# Shaping a nanobody against the mannosyltransferase omh6

The target is O-glycoside alpha-1,2-mannosyltransferase homolog 6 (omh6) from Schizosaccharomyces pombe, possibly just one domain of it. Its site spans helices, strands and loops, mixing hydrophobic and polar side chains.

Target sequence: MYFLILFSSNAELGEVLRTMRSVEDRFNKRFHYPWTFYGMDEFTEYFMSTTSTIASGHCEYGTKGITYTNHLQFILTISYLVHWDLSQVKPLVENNRLYQQRADALAQENLSYVYSPLFHSFQDWVVRSLLYHPQLEYDYVWRIEPGLKLVCEEKKDIFSTFKDSDIVFTNHVCERKHSGIYAMEEAIEEYKILNTQGDFSNIWVYSNNYTYCKYWPFNEILSLKQIRHNQTYTNLINYLLGSGGTYYHRWTESDILSAAFGVLRARANHMESVGFFLNDDVHYCPETIPYTGRCACL

Starting nanobody: EVQLLESGGGEVQPGGSLRLSCAASGFTFSHYYISWYRQAPGKQREWVSTITSGGNTNYAESVKGRFTISRDNAKNTLYLQMSSLRAEDTAVYYCAADTLWFGELSYRSYDYWGQGTLVTVKP

This is the structural model for those sequences.
Amino acid sequence: MYFLILFSSNAELGEVLRTMRSVEDRFNKRFHYPWTFYGMDEFTEYFMSTTSTIASGHCEYGTKGITYTNHLQFILTISYLVHWDLSQVKPLVENNRLYQQRADALAQENLSYVYSPLFHSFQDWVVRSLLYHPQLEYDYVWRIEPGLKLVCEEKKDIFSTFKDSDIVFTNHVCERKHSGIYAMEEAIEEYKILNTQGDFSNIWVYSNNYTYCKYWPFNEILSLKQIRHNQTYTNLINYLLGSGGTYYHRWTESDILSAAFGVLRARANHMESVGFFLNDDVHYCPETIPYTGRCACL
Amino acid sequence: EVQLLESGGGEVQPGGSLRLSCAASGFTFSHYYISWYRQAPGKQREWVSTITSGGNTNYAESVKGRFTISRDNAKNTLYLQMSSLRAEDTAVYYCAADTLWFGELSYRSYDYWGQGTLVTVKP
């Protein structure tokens, strides 16, 4: 069963609506796949009524019982959570002073959101939700972020190109490494040592000393069925989460998942045929798609 | 246009109290998570406190029990009640609007920041 999924907030309604209009016009009006929305706060009636009006499929809102308070309380008890189920992972969190010191260091690298515990807890919550949220009992999800727009009309079912054995179907993006990414690489080398029988691959889709490429988190199809029910994936992802790296190293959801998929040689397919804009600044125009599909490339 | 305007800073003796305000405009205030940050002279900016759109609060360990964040959605205003002030609380205090809108990965990094208000705790 296939779902269109957004992790969002009430504050992002305008971008959500623009994304939904694009995806509905260029794809979903033919397929009527359901939309599922997840946020740390309860969605307002205005958010729900406005989004459901433009959807061609059923809308679900998975925020009941999940609030920002639960994630902030998680920050307040972070040393307890760092010890959760990962006996080989050393505690990385002692108190808020270490958190502030690492944020200061990361701020010198000109990163956004380094001082935002909301951002840090959201990244952690998204990854844990993909693994464990009881309302995310879907086989396959198309993860779509607010601000995404499709470039061309997609007349074929994008889900039909996703092979049953694929873990992820997306594009990649390349960024400069920050000190938090080097810390993730070190944590993964420690994991490999502790799990000596593995023939582990490279962490990233591509990397050199200064640059790394990871799977694009704003437009991807994921096999939740395979990720959730495979102890090899859940063990590594929980090892990374248990380090506290979303808080202490400003790791994002895509950093964690891309590293885990790379190291464990996840079967991936590249979304080369699907063109998109993100927030009008970033776009991908497939070379092989004819412009007769109502394309807005160039 | 998003605007955040801090006020209420000033000089105070150790153990004293101040109440900071942040007036917000240009966005639907009730839907945003709003935070206080501070920057002492010669130091990097540090997080102080956050309040969610639903009113839930969190604090840095250094201010827990002494500072109280609150919001008045009808007035689009964020507050920070500071008590038992110490010399180390001397800083410029900023309010910021956080979005869960993935700024860096989207290459639209827009933490909205105010101009700051100076708090001085005399030794």
């Amino acid at each position: 069963m296939y779902f269109l999924i957004l992790f969002s907030s009430n504050a992002e309604l305008g971008e959500v609506l623009r994304t939904m209009r694009s995806v509905e016009d260029r794809f979903n009006k033919r397929f009527h796949y359901p939309w599922t929305f997840y946020g740390m706060d309860e969605f307002t009636e205005y958010f729900m009524s406005t989004t459901s009006t433009i959807a061609s499929g059923h809308c679900e809102y998975g925020t009941k019982g999940i609030t920002y308070t639960n994630h902030l309380q998680f920050i307040l008890t972070i040393s307890y959570l760092v010890h959760w189920d990962l006996s080989q992972v050393k505690p990385l969190v002692e108190n808020n002073r270490l958190y502030q010191q690492r944020a200061d260091a990361l701020a010198q690298e000109n990163l956004s959101y380094v001082y935002s515990p909301l951002f840090h807890s959201f990244q952690d919550w998204v990854v844990r939700s993909l693994l464990y949220h009881p309302q995310l009992e879907y086989d396959y999800v198309w993860r779509i972020e607010p601000g995404l727009k499709l470039v061309c009309e997609e007349k074929k079912d994008i889900f039909s190109t996703f092979k049953d054995s694929d873990i992820v179907f997306t594009n990649h993006v390349c960024e400069r490494k920050h000190s938090g990414i080097y810390a993730m690489e070190e944590a993964i080398e420690e994991y490999k040592i502790l799990n000596t029988q593995g023939d582990f691959s490279n962490i990233w889709v591509y990397s050199n000393n200064y640059t790394y490429c990871k799977y694009w988190p704003f437009n991807e199809i994921l096999s939740l069925k395979q990720i959730r029910h495979n102890q090899t994936y859940t063990n590594l992802i929980n090892y990374l989460l248990g380090s506290g790296g979303t808080y202490y190293h400003r790791w994002t959801e895509s950093d964690i998942l891309s590293a885990a998929f790379g190291v464990l040689r996840a079967r991936a397919n590249h979304m080369e045929s699907v063109g998109f804009f993100l927030n009008d600044d970033v776009h991908y125009c497939p070379e092989t798609i004819p412009y007769t599909g109502r394309c807005a490339c160039l | 246009e998003v605007q955040l305007l801090e006020s209420g800073g000033g000089e105070v003796q150790p153990g004293g109290s101040l109440r900071l305000s942040c007036a917000a405009s240009g966005f639907t205030f009730s839907h945003y998570y709003i935070s206080w940050y501070r920057q002492a002279p010669g130091k990097q900016r540090e997080w102080v406190s956050t309040i969610t759109s639903g009113g839930n609060t969190n604090y840095a360990e250094s201010v827990k029990g002494r500072f109280t964040i609150s919001r008045d959605n009808a007035k689009n205003t964020l507050y920070l009640q500071m008590s038992s002030l110490r010399a180390e609380d001397t800083a410029v205090y900023y309010c910021a609007a956080d979005t869960l809108w993935f700024g860096e990965l989207s290459y639209r990094s827009y933490d909205y920041w105010g101009q700051g208000t100076l708090v001085t705790v005399k030794p």

The structures and binding effects here are computed, so they are plausible estimates rather than measurements. Each trial makes swaps in the baseline, the best design so far. Swapped positions belong to the binder, and the residues they touch belong to the target. Numbering is sequential along each chain, and CDR1 to CDR3 are the nanobody's binding loops.

## 1. Positions 97 and 101

Are the CDR3 swaps A to R at position 97 and W to Y at position 101 worth pursuing for binding? The starting design has no reliable placement from which to read contacts.

Yes, predicted binding is far better, and this becomes the baseline. The binder now settles on the target, yet R97 makes no lasting contact and Y101 only grazes target F122, so these contacts do not explain the gain.

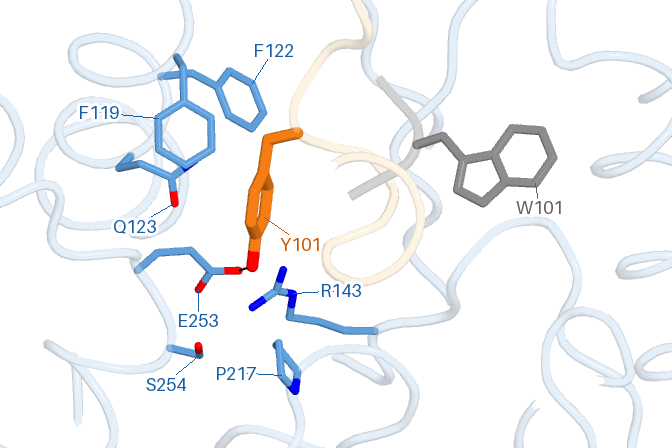
W to Y at position 101 near target F119, F122 and Q123, with the old binder overlaid on the new pose (old side chain gray, new orange, target blue). Throughout, dashed lines are the polar contacts of just the one model drawn; the text goes by what most predictions agree on, which may be fewer bonds.

## 2. Positions 97, 100 and 101

Do R to A at position 97, L to P at 100 and Y to R at 101 raise affinity? L100 rests against target L118, Y101 grazes F122, and R97 has no regular partner.

No, predicted affinity falls sharply, and the baseline stays. The binder loses its defined placement, perhaps because both earlier swaps are replaced.

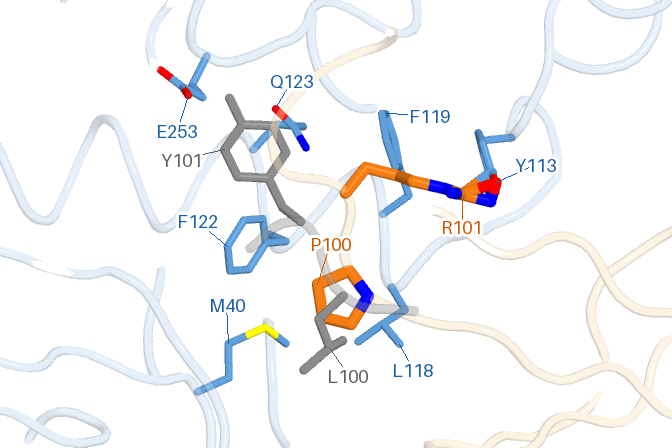
Y to R at position 101 and L to P at 100, near target M40, L118 and F122.

## 3. Positions 97, 100 and 107

Is the target held more firmly with R to A at position 97, L to P at 100 and Y to R at 107? Of these, only L100 has a steady partner, target L118.

No, far less firmly in the prediction, with no dependable placement, so the baseline stands. This trial shares A97 and P100 with the previous one, but neither trial isolates a cause.

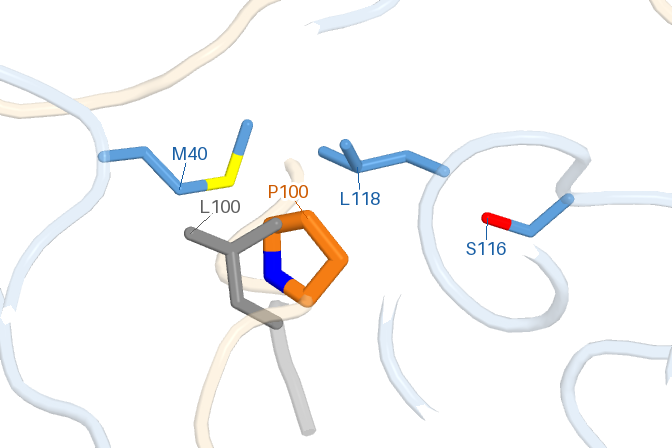
L to P at position 100, near target M40, S116 and L118.

## 4. Positions 104 and 105

Is a variant with E to Y at position 104 and L to K at 105 worth pursuing? E104 forms a salt bridge with target K214 and a hydrogen bond with S254, but sits near the like-charged E175. L105 lies against W216 and F218.

Yes, it is predicted to bind slightly better and becomes the baseline. Y104 nestles among target E145, W216, F218, L278, D281 and V282, hydrogen bonding to D281 and, through its backbone, E145. K105 skims E12, E15 and N279, while binder Y107 gains contact with F218 and a hydrogen bond to E175. Shedding a negative charge probably suits this acidic neighborhood.

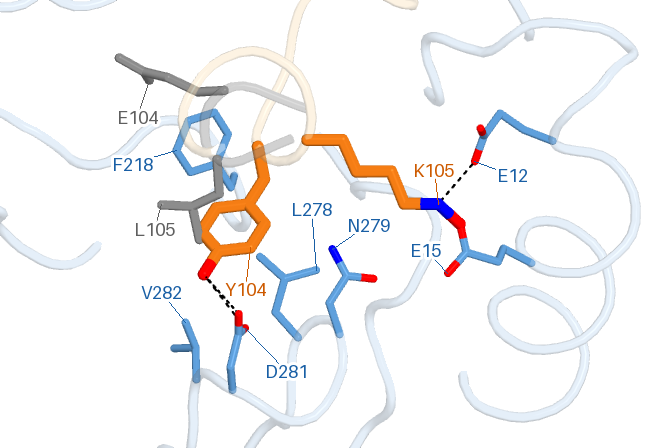
E to Y at position 104 and L to K at 105, near target E15, F218 and D281.

## 5. Positions 33, 54 and 105

Do Y to I at position 33, G to Y at 54 and K to N at 105 increase affinity? Y33 in CDR1 leans on target M40 and L118, the backbone of G54 in CDR2 hydrogen bonds to D41, and K105 skims E12, E15 and N279.

No, computed affinity drops steeply, and the baseline stays. No reliable placement remains. Losing the ring at 33 or crowding the glycine's space could be responsible.

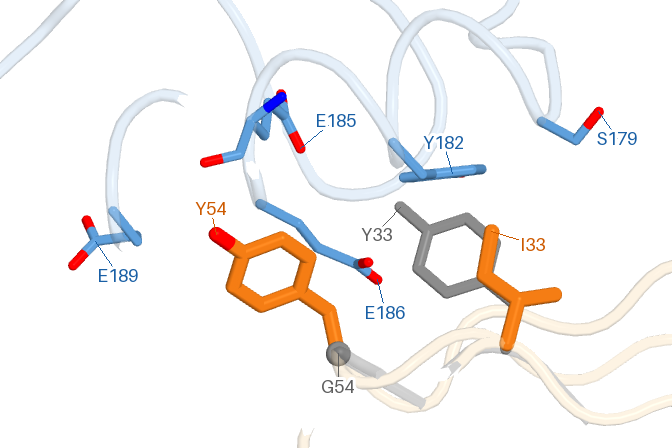
G to Y at position 54 and Y to I at 33, with the old binder overlaid on the new pose, near target Y182, E185 and E186.

## 6. Positions 100, 104 and 105

Is the grip firmer with L to P at position 100, Y to E at 104 and K to L at 105? L100 brushes target E12 and M40, Y104 fills the patch around W216 and D281, and K105 makes only glancing contacts.

No, the modelled grip is about as firm, so the baseline stands. P100 grazes target S9, E104 and L105 meet F218, and E104 again bonds to S254 near E175. Binder Y59 and Y107 lose hydrogen bonds. The proline may offset the reversions.

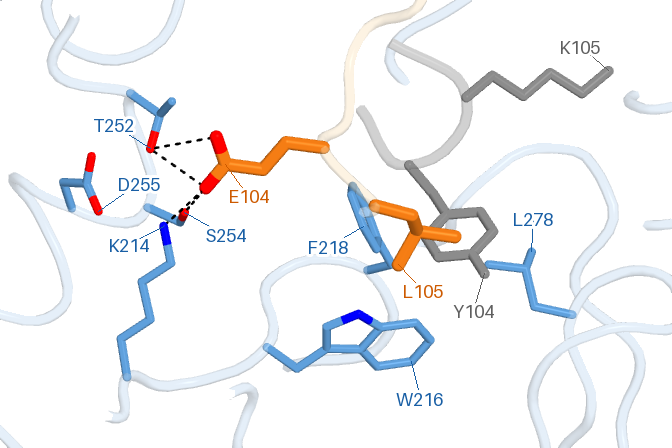
Y to E at position 104 and K to L at 105, near target K214, F218 and S254.

## 7. Positions 31, 56 and 100

Are H to S at position 31, N to S at 56 and L to P at 100 worth pursuing? H31 in CDR1 touches target A11 and bonds to its backbone, N56 in CDR2 hydrogen bonds to D41, and L100 brushes E12 and M40.

Yes, predicted binding improves, and all three enter the baseline. S31 has no regular partner, S56 keeps the D41 bond, and P100 grazes target Y113. The contacts do not explain the gain, though proline might usefully stiffen CDR3.

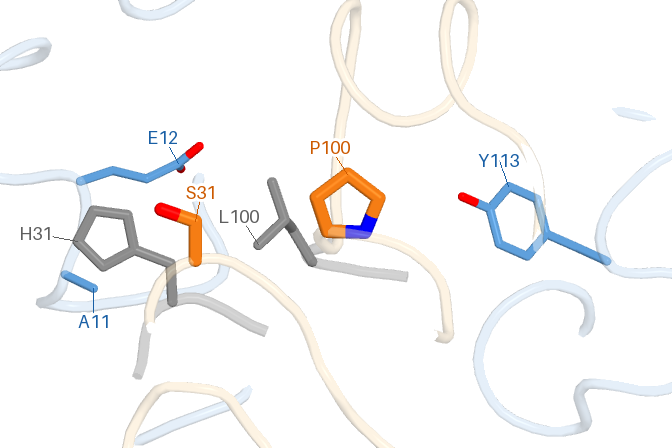
L to P at position 100 and H to S at 31, near target A11, E12 and Y113.

## 8. Positions 56, 99 and 109

Does affinity rise with S to N at position 56, T to V at 99 and S to G at 109? S56 hydrogen bonds to target D41 and S109 to Y113, while T99 contacts Y113, L118 and F119.

No, expected affinity is essentially unchanged, and the baseline stays. N56 bonds to target D41 and H83, V99 loses only F119, and the G109 backbone bonds to S112. Small gains and losses seem to cancel.

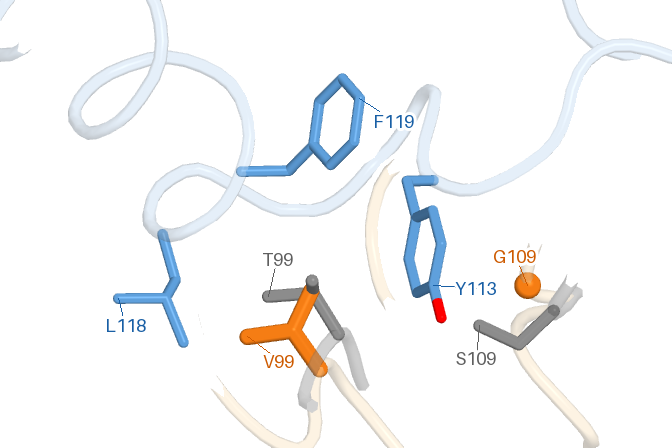
T to V at position 99 and S to G at 109, near target Y113, L118 and F119.

## 9. Position 102

Does F to V at position 102 leave the target more firmly bound? This CDR3 ring sits among target F7, S8, M40 and F122.

No, less firmly as modelled, so F102 stays. The binder shifts, V102 meets target E12, E145 and P146, and binder Y101 loses F122. Valine is probably too small to replace the ring in that largely hydrophobic patch.

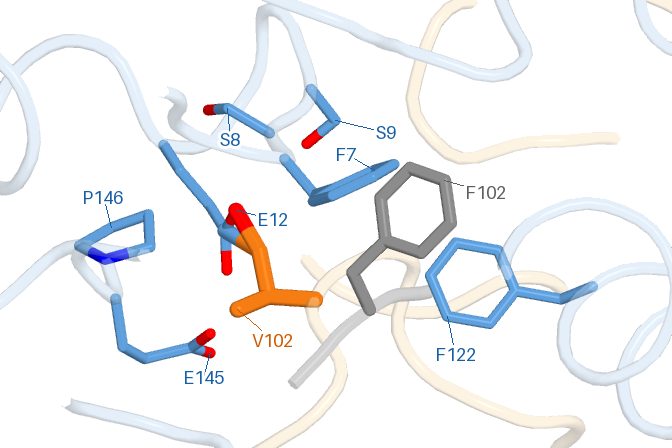
F to V at position 102, near target F7, F122 and E145.

## 10. Positions 31, 56 and 107

Is it worth pursuing S to H at position 31, S to N at 56 and Y to W at 107? S31 lacks a steady partner, S56 bonds to target D41, and Y107 rests on V173 and F218.

Yes, predicted binding is slightly better, making this the baseline. H31 regains target A11, N56 holds D41, and W107 keeps the packing while hydrogen bonding to E175. Either added contact could help.

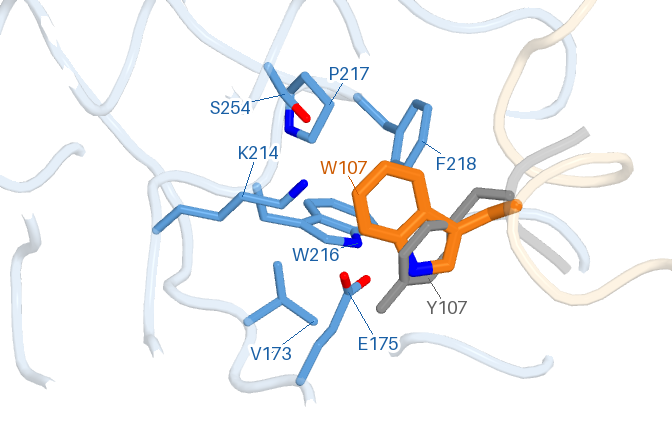
Y to W at position 107, near target V173, E175 and F218.

## 11. Positions 50, 58, 107, 109 and 110

Is affinity gained with T to V at position 50, N to G at 58, W to Y at 107, S to G at 109 and Y to S at 110? In CDR2, T50 grazes target L86 and N58 rests on it. W107 contacts V173, E175 and F218, the S109 backbone bonds to S112, and Y110 brushes S112 and Y113.

Yes, computed affinity improves slightly, and all five carry forward. V50 grazes target L118, G58 loses contact, and Y107 holds E175 and F218. G109 and S110 preserve the earlier contacts, suggesting the larger side chains are dispensable, but no single swap earns the credit.

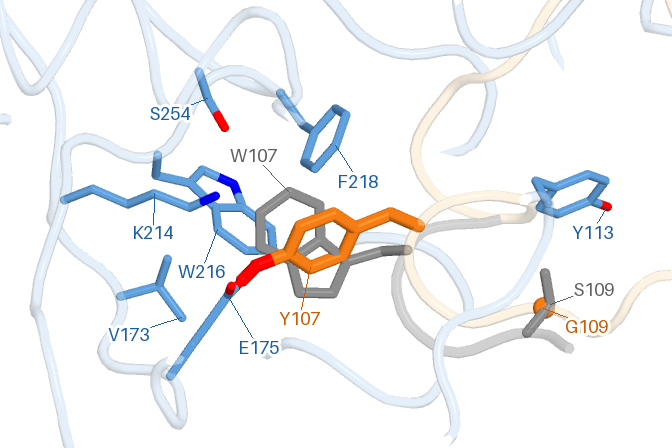
W to Y at position 107 and S to G at 109, near target Y113, E175 and F218.

## 12. Position 98

Is the target held more firmly with D to F at position 98? This CDR3 aspartate hydrogen bonds to target S116 and lies against L118.

No, the predicted hold is far weaker, so D98 stays. F98 presses on target Y113 and S116 without the hydrogen bond, the binder shifts, and its Y101 loses target S8, E145 and P146. The bulky ring likely displaces the loop.

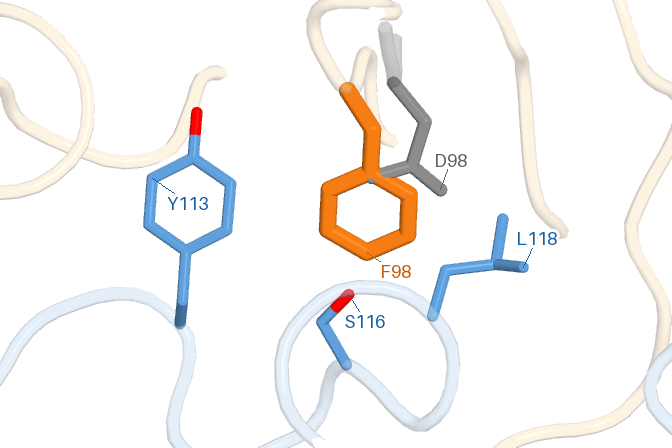
D to F at position 98, near target Y113, S116 and L118.

## 13. Positions 58, 107 and 111

Are G to N at position 58, Y to F at 107 and D to Q at 111 worth pursuing? G58 has no regular partner, Y107 contacts target E175 and F218, and D111 touches S112 and Y113, bonding to the latter's backbone.

Not for binding, which is predicted to be about the same, so the baseline stands. F107 keeps target F218 and Q111 keeps Y113, but both hydrogen bonds go. New packing, including N58 against target L86, may compensate.

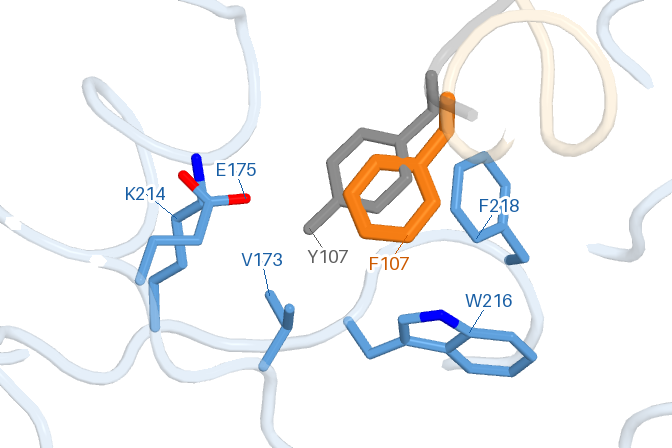
Y to F at position 107, near target E175, W216 and F218.

## 14. Positions 58 and 96

Do G to N at position 58 and A to T at 96 raise affinity? Neither old residue consistently touches the target.

No, modelled affinity falls, and the baseline stays. N58 brushes target W84, D85 and L86, while T96 has no steady partner. The contacts offer no explanation. Since N58 is tolerated in earlier designs, threonine may be disturbing the base of CDR3.

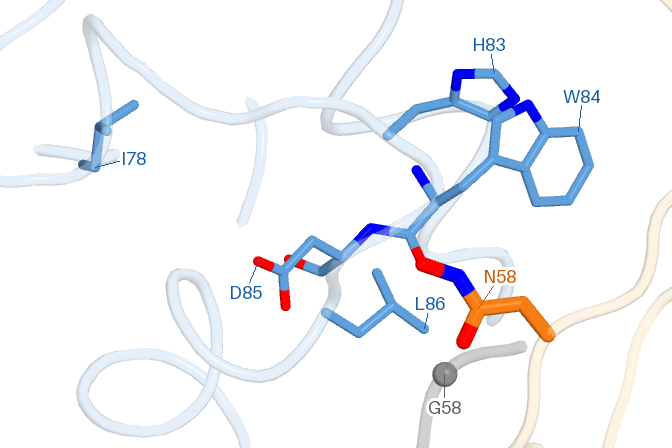
G to N at position 58, near target W84, D85 and L86.

## 15. Position 111

Does D to E at position 111 leave the target more firmly bound? D111 in CDR3 rests against target S112 and Y113 and hydrogen bonds to the Y113 backbone.

Yes, more firmly in the prediction, and E111 joins the baseline. It keeps those contacts while the binder shifts and its Y104 gains target N279. The longer side chain may let the loop settle without giving up its anchor.

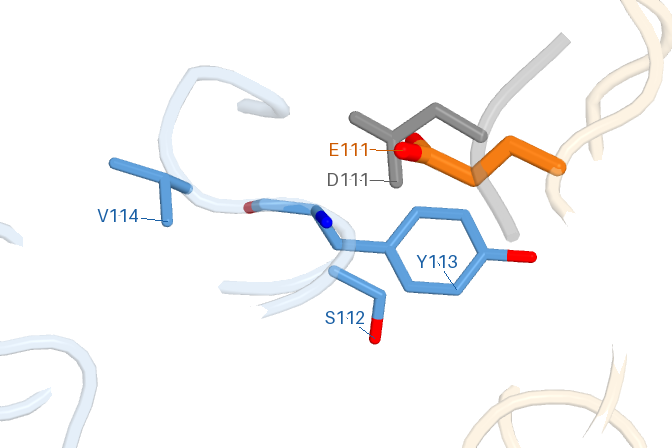
D to E at position 111, near target S112, Y113 and V114.

## What does this target want from a binder?

Trial 15 gives the best design, with a confidently modelled interface and far better predicted binding than the start. It carries the swapped residues V50, G58, R97, P100, Y101, Y104, K105, G109, S110 and E111.

Final nanobody: EVQLLESGGGEVQPGGSLRLSCAASGFTFSHYYISWYRQAPGKQREWVSVITSGGNTGYAESVKGRFTISRDNAKNTLYLQMSSLRAEDTAVYYCARDTPYFGYKSYRGSEYWGQGTLVTVKP

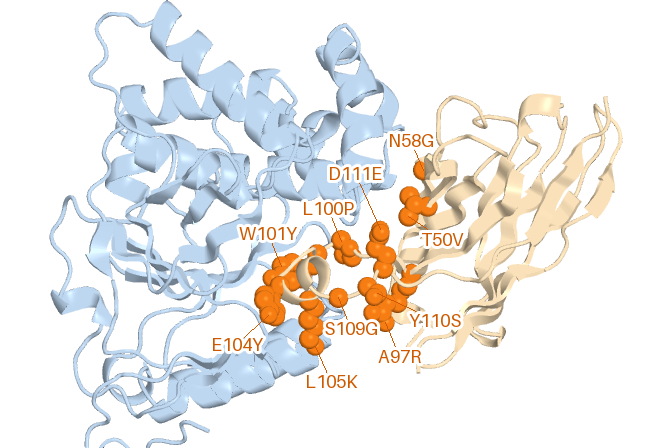
The whole final complex, with the target pale blue, the binder pale orange and side chains that differ from the start as orange spheres.

The predictions favor an aromatic CDR3. Binder Y101 hydrogen bonds to target E145 and the F7 backbone, and F102 lies against target Y113, L118, F119 and F122. Binder Y104 spans target W216, F218 and D281. Position 107 meets target F218 and appears to accept Y, W or F.

Charged residues surround these rings: binder K105 and R108 form salt bridges with target E15 and D281 respectively, and glutamate is favored over aspartate at 111. Outside CDR3, binder Y33 holds target D41 and L118, while framework Y37, Q44 and W47 cover target Y115 and P117.

The predictions argue against a bulky ring at 98 or a small side chain at 102. Less certainly, because these swaps come in groups, they also favor keeping binder Y33, G54, A96 and R97.